Researcher: How does a small helical protein grip a site where nonpolar patches and tyrosines lie among arginines and aspartates? The target is flavin reductase (NADH) from Kitasatospora aureofaciens, and the design is an 82-residue minibinder.

Target: MPPEPLSLPLDLAPGLVDGDTFLSIMGALPTGVTVVTTLGPDGEPYGLTCSAACSVSKAPPLLLVCINRDSRVLKALLERGEFAVNVLRGGGESTSARFAAPVDDRFRDVRWEPGSAGGVPVMSADVVAHAECRVAAALDAGDHTIVIGAVVAGGPRPEVPSPLMYWRRSYARWPVEEDPRTAALTLAAEG

Starting binder: MSRREVQDEFFDRLDKLIASYARENGYTTADELLDDDDFEDDLEELYEWFRENMKDDDADSFLSELDDMLGFYVSGVLLELQ

Co-folded model of the target and the binder:
């Protein structure tokens, strides 16, 4: 049975910032970029871009993602009770933009494999790491749902050098000092 | 128009709108473009077109999800213009 979200009581006093101010504040916080993936009831893949992911606990291993309550991906995720977090690499900007568009066919021409723990999609390209999760809890909080995931499988992808970053609603890459010896060795190995 | 055709037309028009504002105003970041009040007005007109042309009741959910992700989408388009 999928867990039902708890509701946050939101009878809040006046004095909250407006939406533009809130977005300005949150845009100043640099993030990574992920694609959260799951399966629908007929086994079809679902996925959406998410920058609202963070570590919750090391023992047990928990993370969270925050997903718009209107999202079809959220509904599928909660019904399935399983999802993956695919952490994007630098150079994955087009993948990020693709999964930001709520079209029915987001996975057209996207390579993925069923995850080892529950068969949810794990993206084959543009990923520095992934986590396969079971839903442990969910909390409705305003216009988003906080989903706590227990990490049951996953890991880093070797030889992917840097993550995709997001700051002030713009993509960036982790600044990597280019070492001429490293660049020469990489070229020789590929040659 | 089918659901797929309405979605394809919406993104075609959205991409063109983004490109037009970026080219005409010299915008290189999504922040600049998304803070432009005239862009916001044109975007709302496009959202209204989408609501009127979508055959099912999912239009509001679609637009809510896209609006939440708009920074990622716009930034993707701006990168392709380079």
């Amino acid at each position: 049975m999928p867990p039902e979200p708890l509701s946050l009581p939101l009878d809040l006093a006046p004095g909250l910032v407006d939406g533009d101010t809130f977005l300005s504040i949150m845009g100043a916080l640099p993030t990574g970029v992920t694609v959260v993936t799951t399966l629908g009831p007929d086994g079809e893949p679902y996925g959406l871009t998410c920058s609202a992911a963070c570590s919750v606990s090391k023992a047990p291993p928990l993370l969270l993602v925050c997903i718009n309550r209107d999202s079809r991906v959220l509904k599928a995720l909660l019904e399935r009770g399983e999802f993956a977090v695919n952490v994007l690499r630098g150079g994955g900007e087009s993948t990020s933009a693709r999964f930001a568009a709520p079209v029915d066919d987001r996975f057209r021409d996207v390579r993925w494999e069923p995850g080892s723990a529950g068969g949810v999609p794990v993206m084959s390209a543009d990923v520095v790491a992934h986590a396969e999760c079971r839903v442990a809890a969910a909390l409705d909080a305003g216009d988003h749902t906080i989903v706590i995931g227990a990490v049951v499988a996953g890991g880093p992808r070797p030889e992917v050098p840097s993550p995709l970053m997001y700051w002030r609603r713009s993509y960036a890459r982790w600044p990597v000092e280019e070492d001429p010896r490293t660049a020469a060795l990489t070229l020789a190995a590929e040659g | 128009m089918s659901r797929r055709e309405v979605q394809d037309e919406f993104f075609d028009r959205l991409d063109k709108l983004i490109a037009s504002y970026a080219r005409e105003n010299g915008y290189t970041t999504a922040d600049e473009l998304l803070d432009d009040d005239d862009f916001e007005d044109d975007l709302e007109e496009l959202y209204e077109w989408f609501r009127e042309n979508m055959k099912d009741d999912d239009a509001d959910s679609f637009l809510s999800e896209l609006d939440d992700m708009l920074g990622f989408y716009v930034s993707g388009v701006l990168l392709e213009l380079q």

Modeller: It must suit both the greasy and the charged surfaces. All structures and binding effects here are computed, not measured.

Researcher: Would one expect D31W to bind less well than the starting sequence?

Modeller: Yes, weaker binding is expected. In helix 2, D31 forms a salt bridge with target R169. Tryptophan lies against target S24 and R168 but cannot pair charges, and binder D35 loses its bridge to R169 too, which probably adds to the cost.

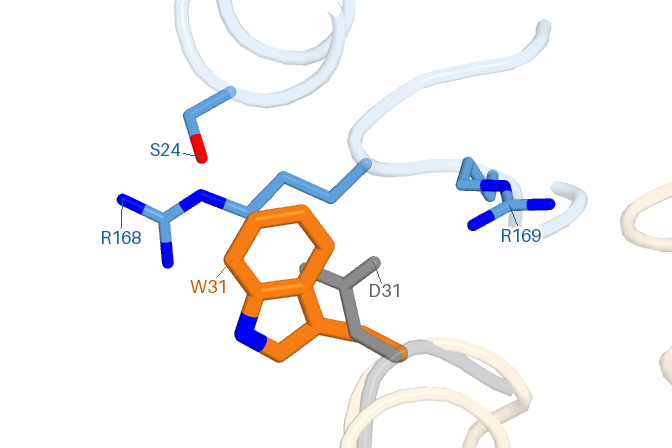
D31W beside target S24, R168 and R169, with the old side chain gray, the new one orange and target residues blue. Here and below, any dashes link polar atoms that lie close in one sampled model; a bond that most other predictions lack is treated as absent in the text.

Researcher: Does R4Y+E65W+L66W gain affinity?

Modeller: No, predicted affinity falls sharply. In helix 4, W65 forfeits a salt bridge to target R106, and W66 loses leucine's contact with target P102. In helix 1, Y4 removes a positive charge near target R108, but any benefit appears outweighed.

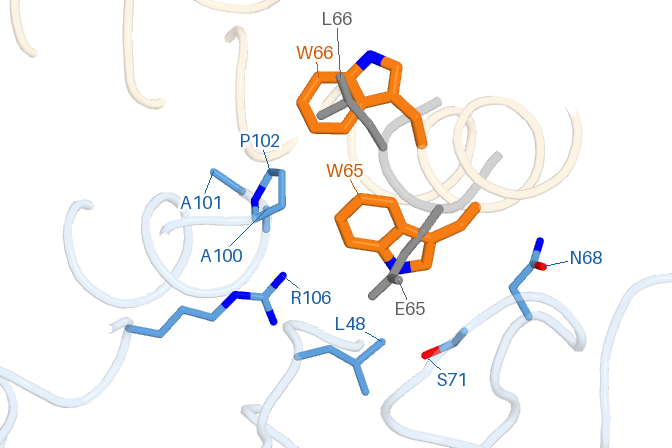
E65W and L66W with target S71, A100, A101, P102 and R106.

Researcher: Rate E65S+G71V+F72M as positive, negative or null for affinity.

Modeller: Strongly negative, by prediction. Binder S65 cannot bridge to target R106, and M72 loses contact with target S51 and a backbone hydrogen bond to target Y166. V71 gains packing against target R169. The blame cannot be divided among the three.

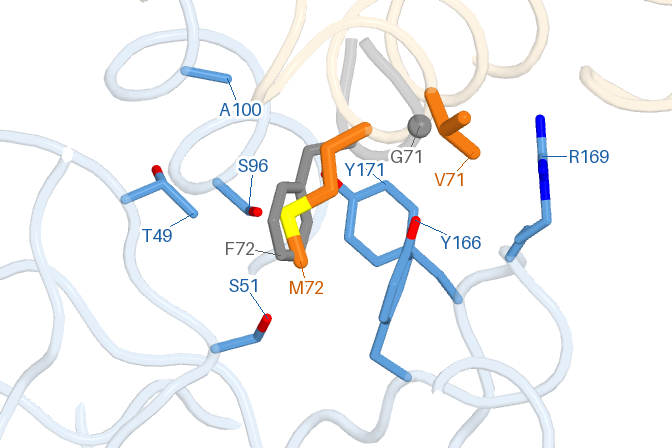
F72M and G71V with target T49, S51, Y166, R169 and Y171.

Researcher: I need a binder at least as good as the starting sequence. Does F11M+D35N+S75A clear that bar?

Modeller: Yes, it is predicted to surpass it, and becomes the parent sequence for further changes. In helix 1, M11 touches target P102 as well as A101 and V103, while binder Q7 gains a hydrogen bond to target D104. N35 gives up a salt bridge to target R169, and A75 a hydrogen bond to its backbone. Better seating of helix 1 may outweigh those losses, though no change is isolated.

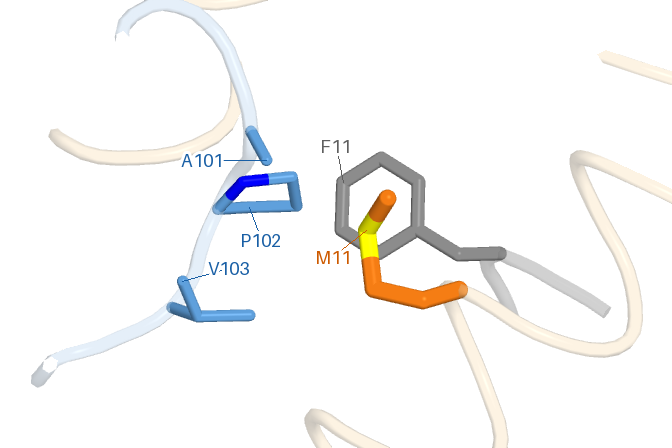
F11M with target A101, P102 and V103.

Researcher: What does F72S do to affinity?

Modeller: It reduces modelled affinity. The binder's phenylalanine nestles among target V33, T49, S51, Y166 and Y171. Serine hydrogen-bonds to target S96 and Y171 but no longer reaches V33, T49 or S51, so it probably leaves the pocket underfilled.

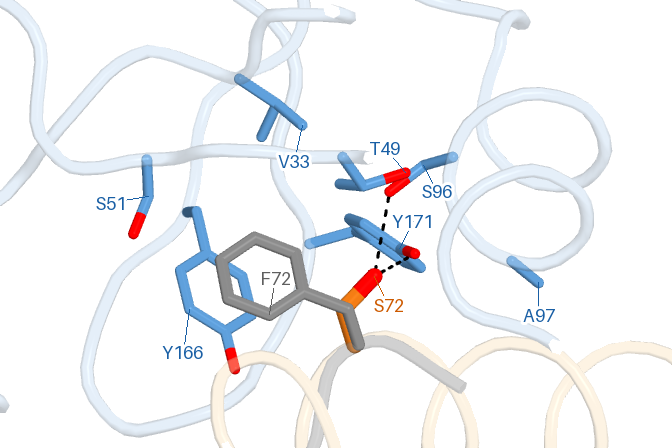
F72S among target V33, T49, S51, S96, Y166 and Y171.

Researcher: Is M69N better, worse or the same as the parent sequence?

Modeller: Slightly better in predicted binding, so it is carried forward. Methionine in helix 4 rests against target T49 and A100. Asparagine keeps the A100 contact and hydrogen-bonds to the T49 backbone, plausibly satisfying a polar group that methionine merely covers.

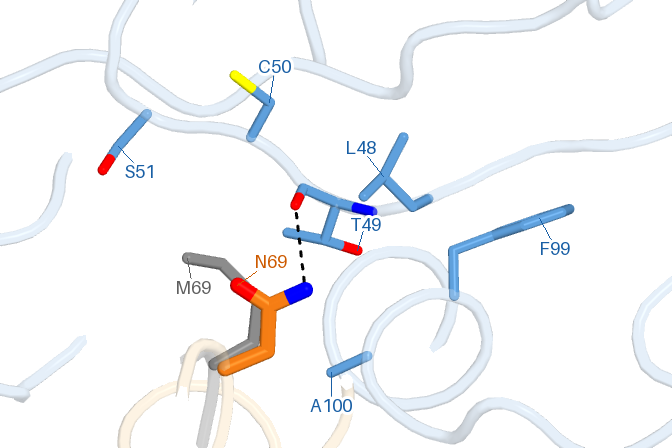
M69N with target L48, T49 and A100.

Researcher: Would one expect R4L+D41A+D60R to bind less well than that new parent sequence?

Modeller: No, slightly better binding is expected, and all three changes are kept. R60 in helix 4 makes a new salt bridge with target D70. L4 still touches target D105, shedding both a bridge to it and a likely repulsion from target R108. Binder position 41 has no lasting target contact before or after. The new charge pair may help, but it is not tested alone.

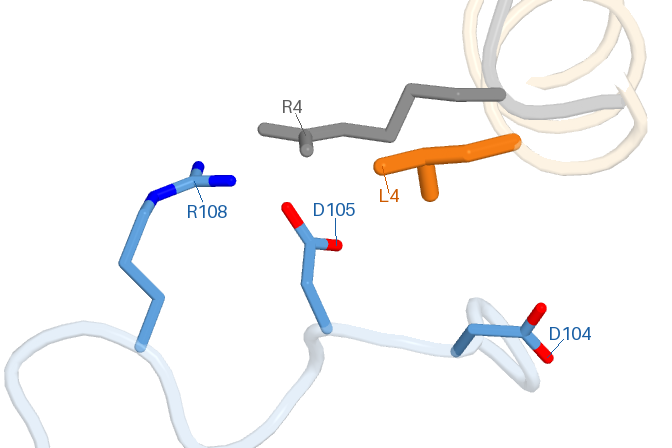
R4L with target D104, D105 and R108.

Researcher: Is R3H+D68Q+G76I a gain in affinity?

Modeller: No, a large loss is predicted. Binder H3 replaces a salt bridge to target D104 with a hydrogen bond. Q68 still hydrogen-bonds to target H144 but lacks aspartate's charge. I76 adds bulk against target E93 and A97, perhaps explaining why binder L79 loses touch with E93.

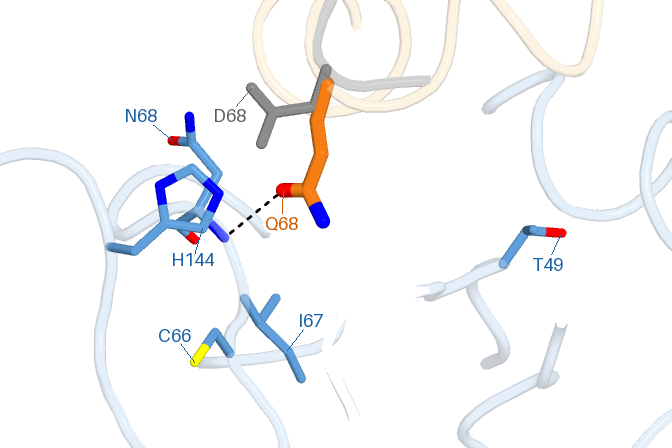
D68Q with target N68 and H144.

Researcher: Rate L66V as positive, negative or null.

Modeller: Slightly negative, as modelled. Both side chains touch target P102, so the direct contacts don't explain it. Valine's lower preference for helices might contribute.

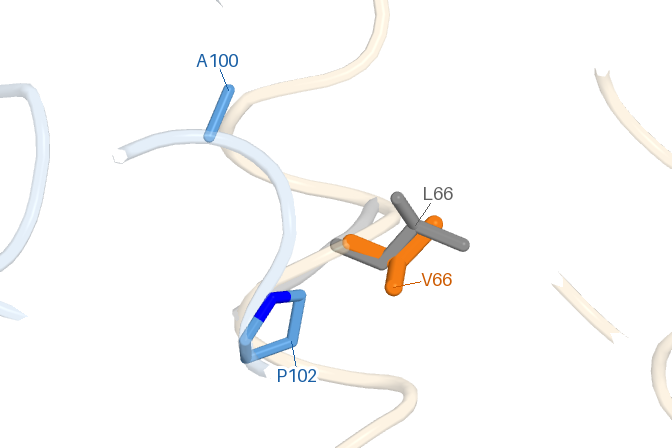
L66V with target A100 and P102.

Researcher: Does L4V+L34D+D68L at least match the parent sequence?

Modeller: No, its predicted binding falls short. In helix 2, D34 gains a salt bridge to target R169, but V4 loses contact with target D105. Binder L68 covers target N68 and H144 without aspartate's hydrogen bonds, which may leave those polar groups unsatisfied.

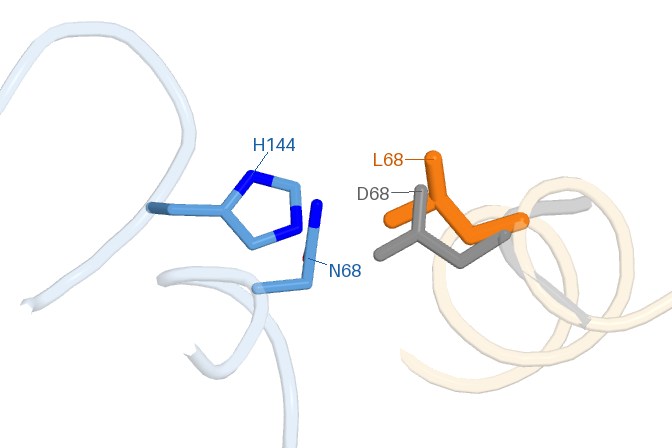
D68L with target N68 and H144.

Researcher: What does Q7Y+L34E+Y73R do to affinity?

Modeller: It greatly reduces computed affinity. Y7 hydrogen-bonds to target R72 but abandons glutamine's bonds to the side chain and backbone of target D104. Binder R73 brings a positive charge near target R106. Either could outweigh the salt bridge that E34 gains with target R169.

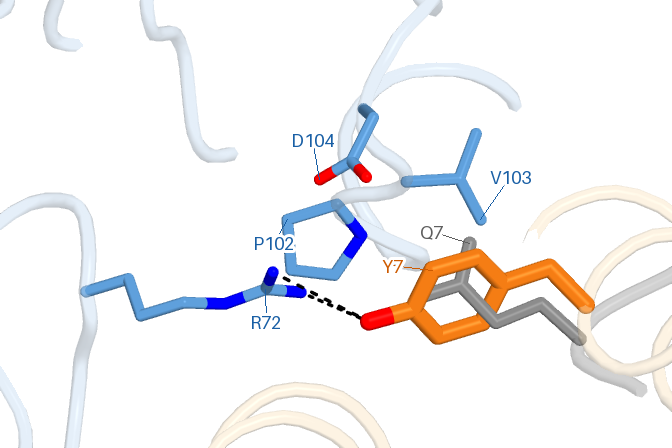
Q7Y with target R72, P102, V103 and D104.

Researcher: Is the F72E variant better, worse or the same?

Modeller: About the same in predicted binding, and the parent sequence stays. Glutamate keeps the backbone hydrogen bonds and packing with target Y166 and Y171, and its side chain bonds to target S51 and Y166. Longer than serine, it may reach far enough for polar contacts to repay the lost ring.

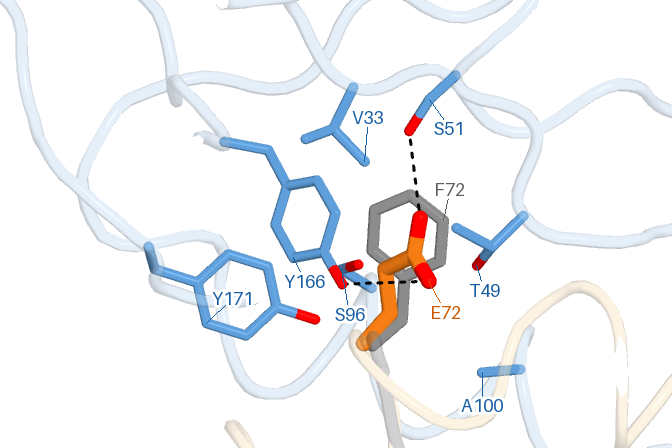
F72E among target V33, T49, S51, Y166 and Y171.

Researcher: Would one anticipate weaker binding from S61K+D68Y+F72I?

Modeller: Yes, much weaker binding is predicted. K61 loses serine's hydrogen bonds to the backbone of target D70 and R72. Binder Y68 spreads onto target L48, C66 and I67 and bonds to the C66 backbone, but drops the bonds to target N68 and H144. I72 keeps its backbone bonds while losing target V33 and S51. The extra aromatic surface apparently fails to compensate.

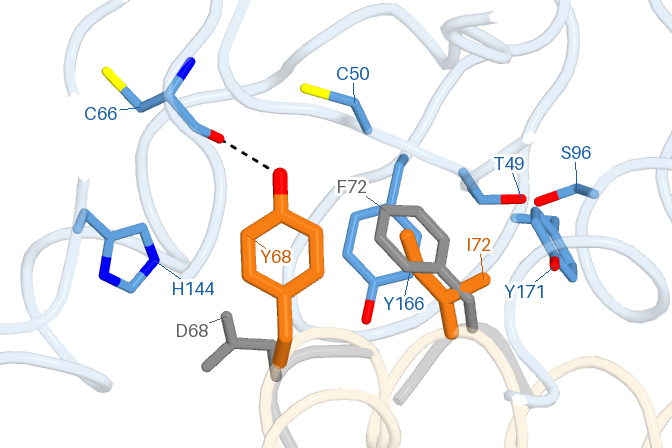
F72I and D68Y with target T49, C66, H144, Y166 and Y171.

Researcher: Is F72L a gain-of-affinity change?

Modeller: No, modelled affinity is essentially unchanged, so F72 stays. Leucine still touches target V33, Y166 and Y171 and retains both backbone hydrogen bonds. Together with glutamate and serine, this suggests that sufficient size matters more here than aromaticity.

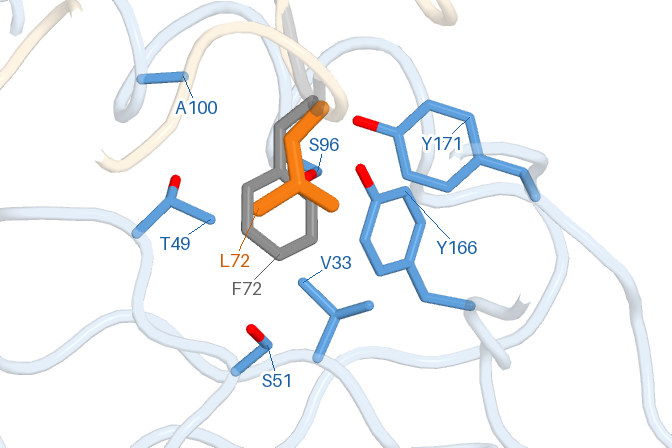
F72L among target V33, T49, S51, Y166 and Y171.

Researcher: Rate R60Y+S64R+A75Y for affinity.

Modeller: Strongly negative, according to the prediction. Y60 gives up the salt bridge to target D70, although R64 bridges to both target D70 and D143. Y75 adds bulk against target S170 and Y171. Meanwhile, helix 1 loses contacts, including the bridge from R3 to target D104, so the larger side chains may shift the whole binder.

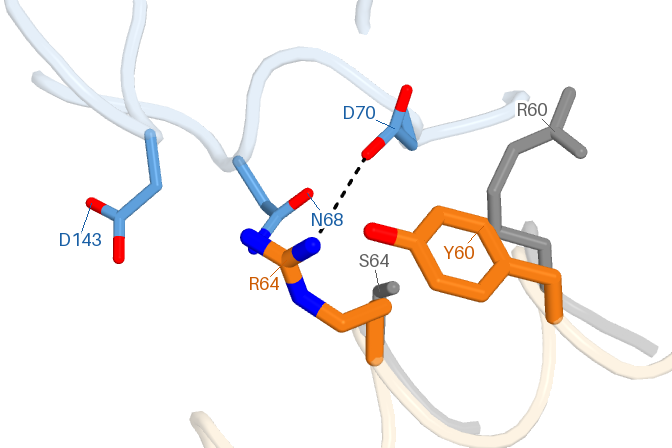
S64R and R60Y with target N68, D70 and D143.

Researcher: Which design is best overall?

Modeller: The one carrying R4L+F11M+D35N+D41A+D60R+M69N+S75A. It is predicted to bind far better than the starting sequence, with a confidently modelled interface.

Final binder: MSRLEVQDEFMDRLDKLIASYARENGYTTADELLNDDDFEADLEELYEWFRENMKDDDARSFLSELDDNLGFYVAGVLLELQ

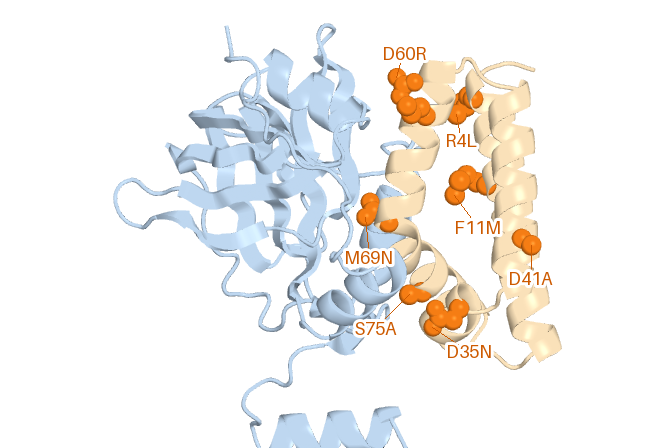
The final complex, with the target pale blue, the binder pale orange and side chains that differ from the start as orange spheres.

Researcher: What does this target want from a binder?

Modeller: The predictions favor an interface carried by helix 4, with polar side chains that have specific partners. Binder R60 pairs with target D70, and E65 with target R106. Binder S61 and N69 bond to the target's backbone, and binder D68 to target N68 and H144. Binder position 72 needs enough reach into the pocket by target Y166 and Y171, where phenylalanine, leucine and glutamate serve comparably.

Nonpolar contact comes from binder M11, F62, L66 and Y73 around target A101 to V103. At the edges, binder R3 and Q7 hold target D104, and binder D31 offers an acid to target R169.

The predictions argue against tryptophan at binder position 31, serine at 72 and, mildly, valine at 66. Every variant replacing binder E65 or D68 also fares worse, as do those with arginine at 73 or bulk at 75 or 76, though each comes with other changes. Overall, they favor keeping paired charges and hydrogen bonds over trading them for larger side chains.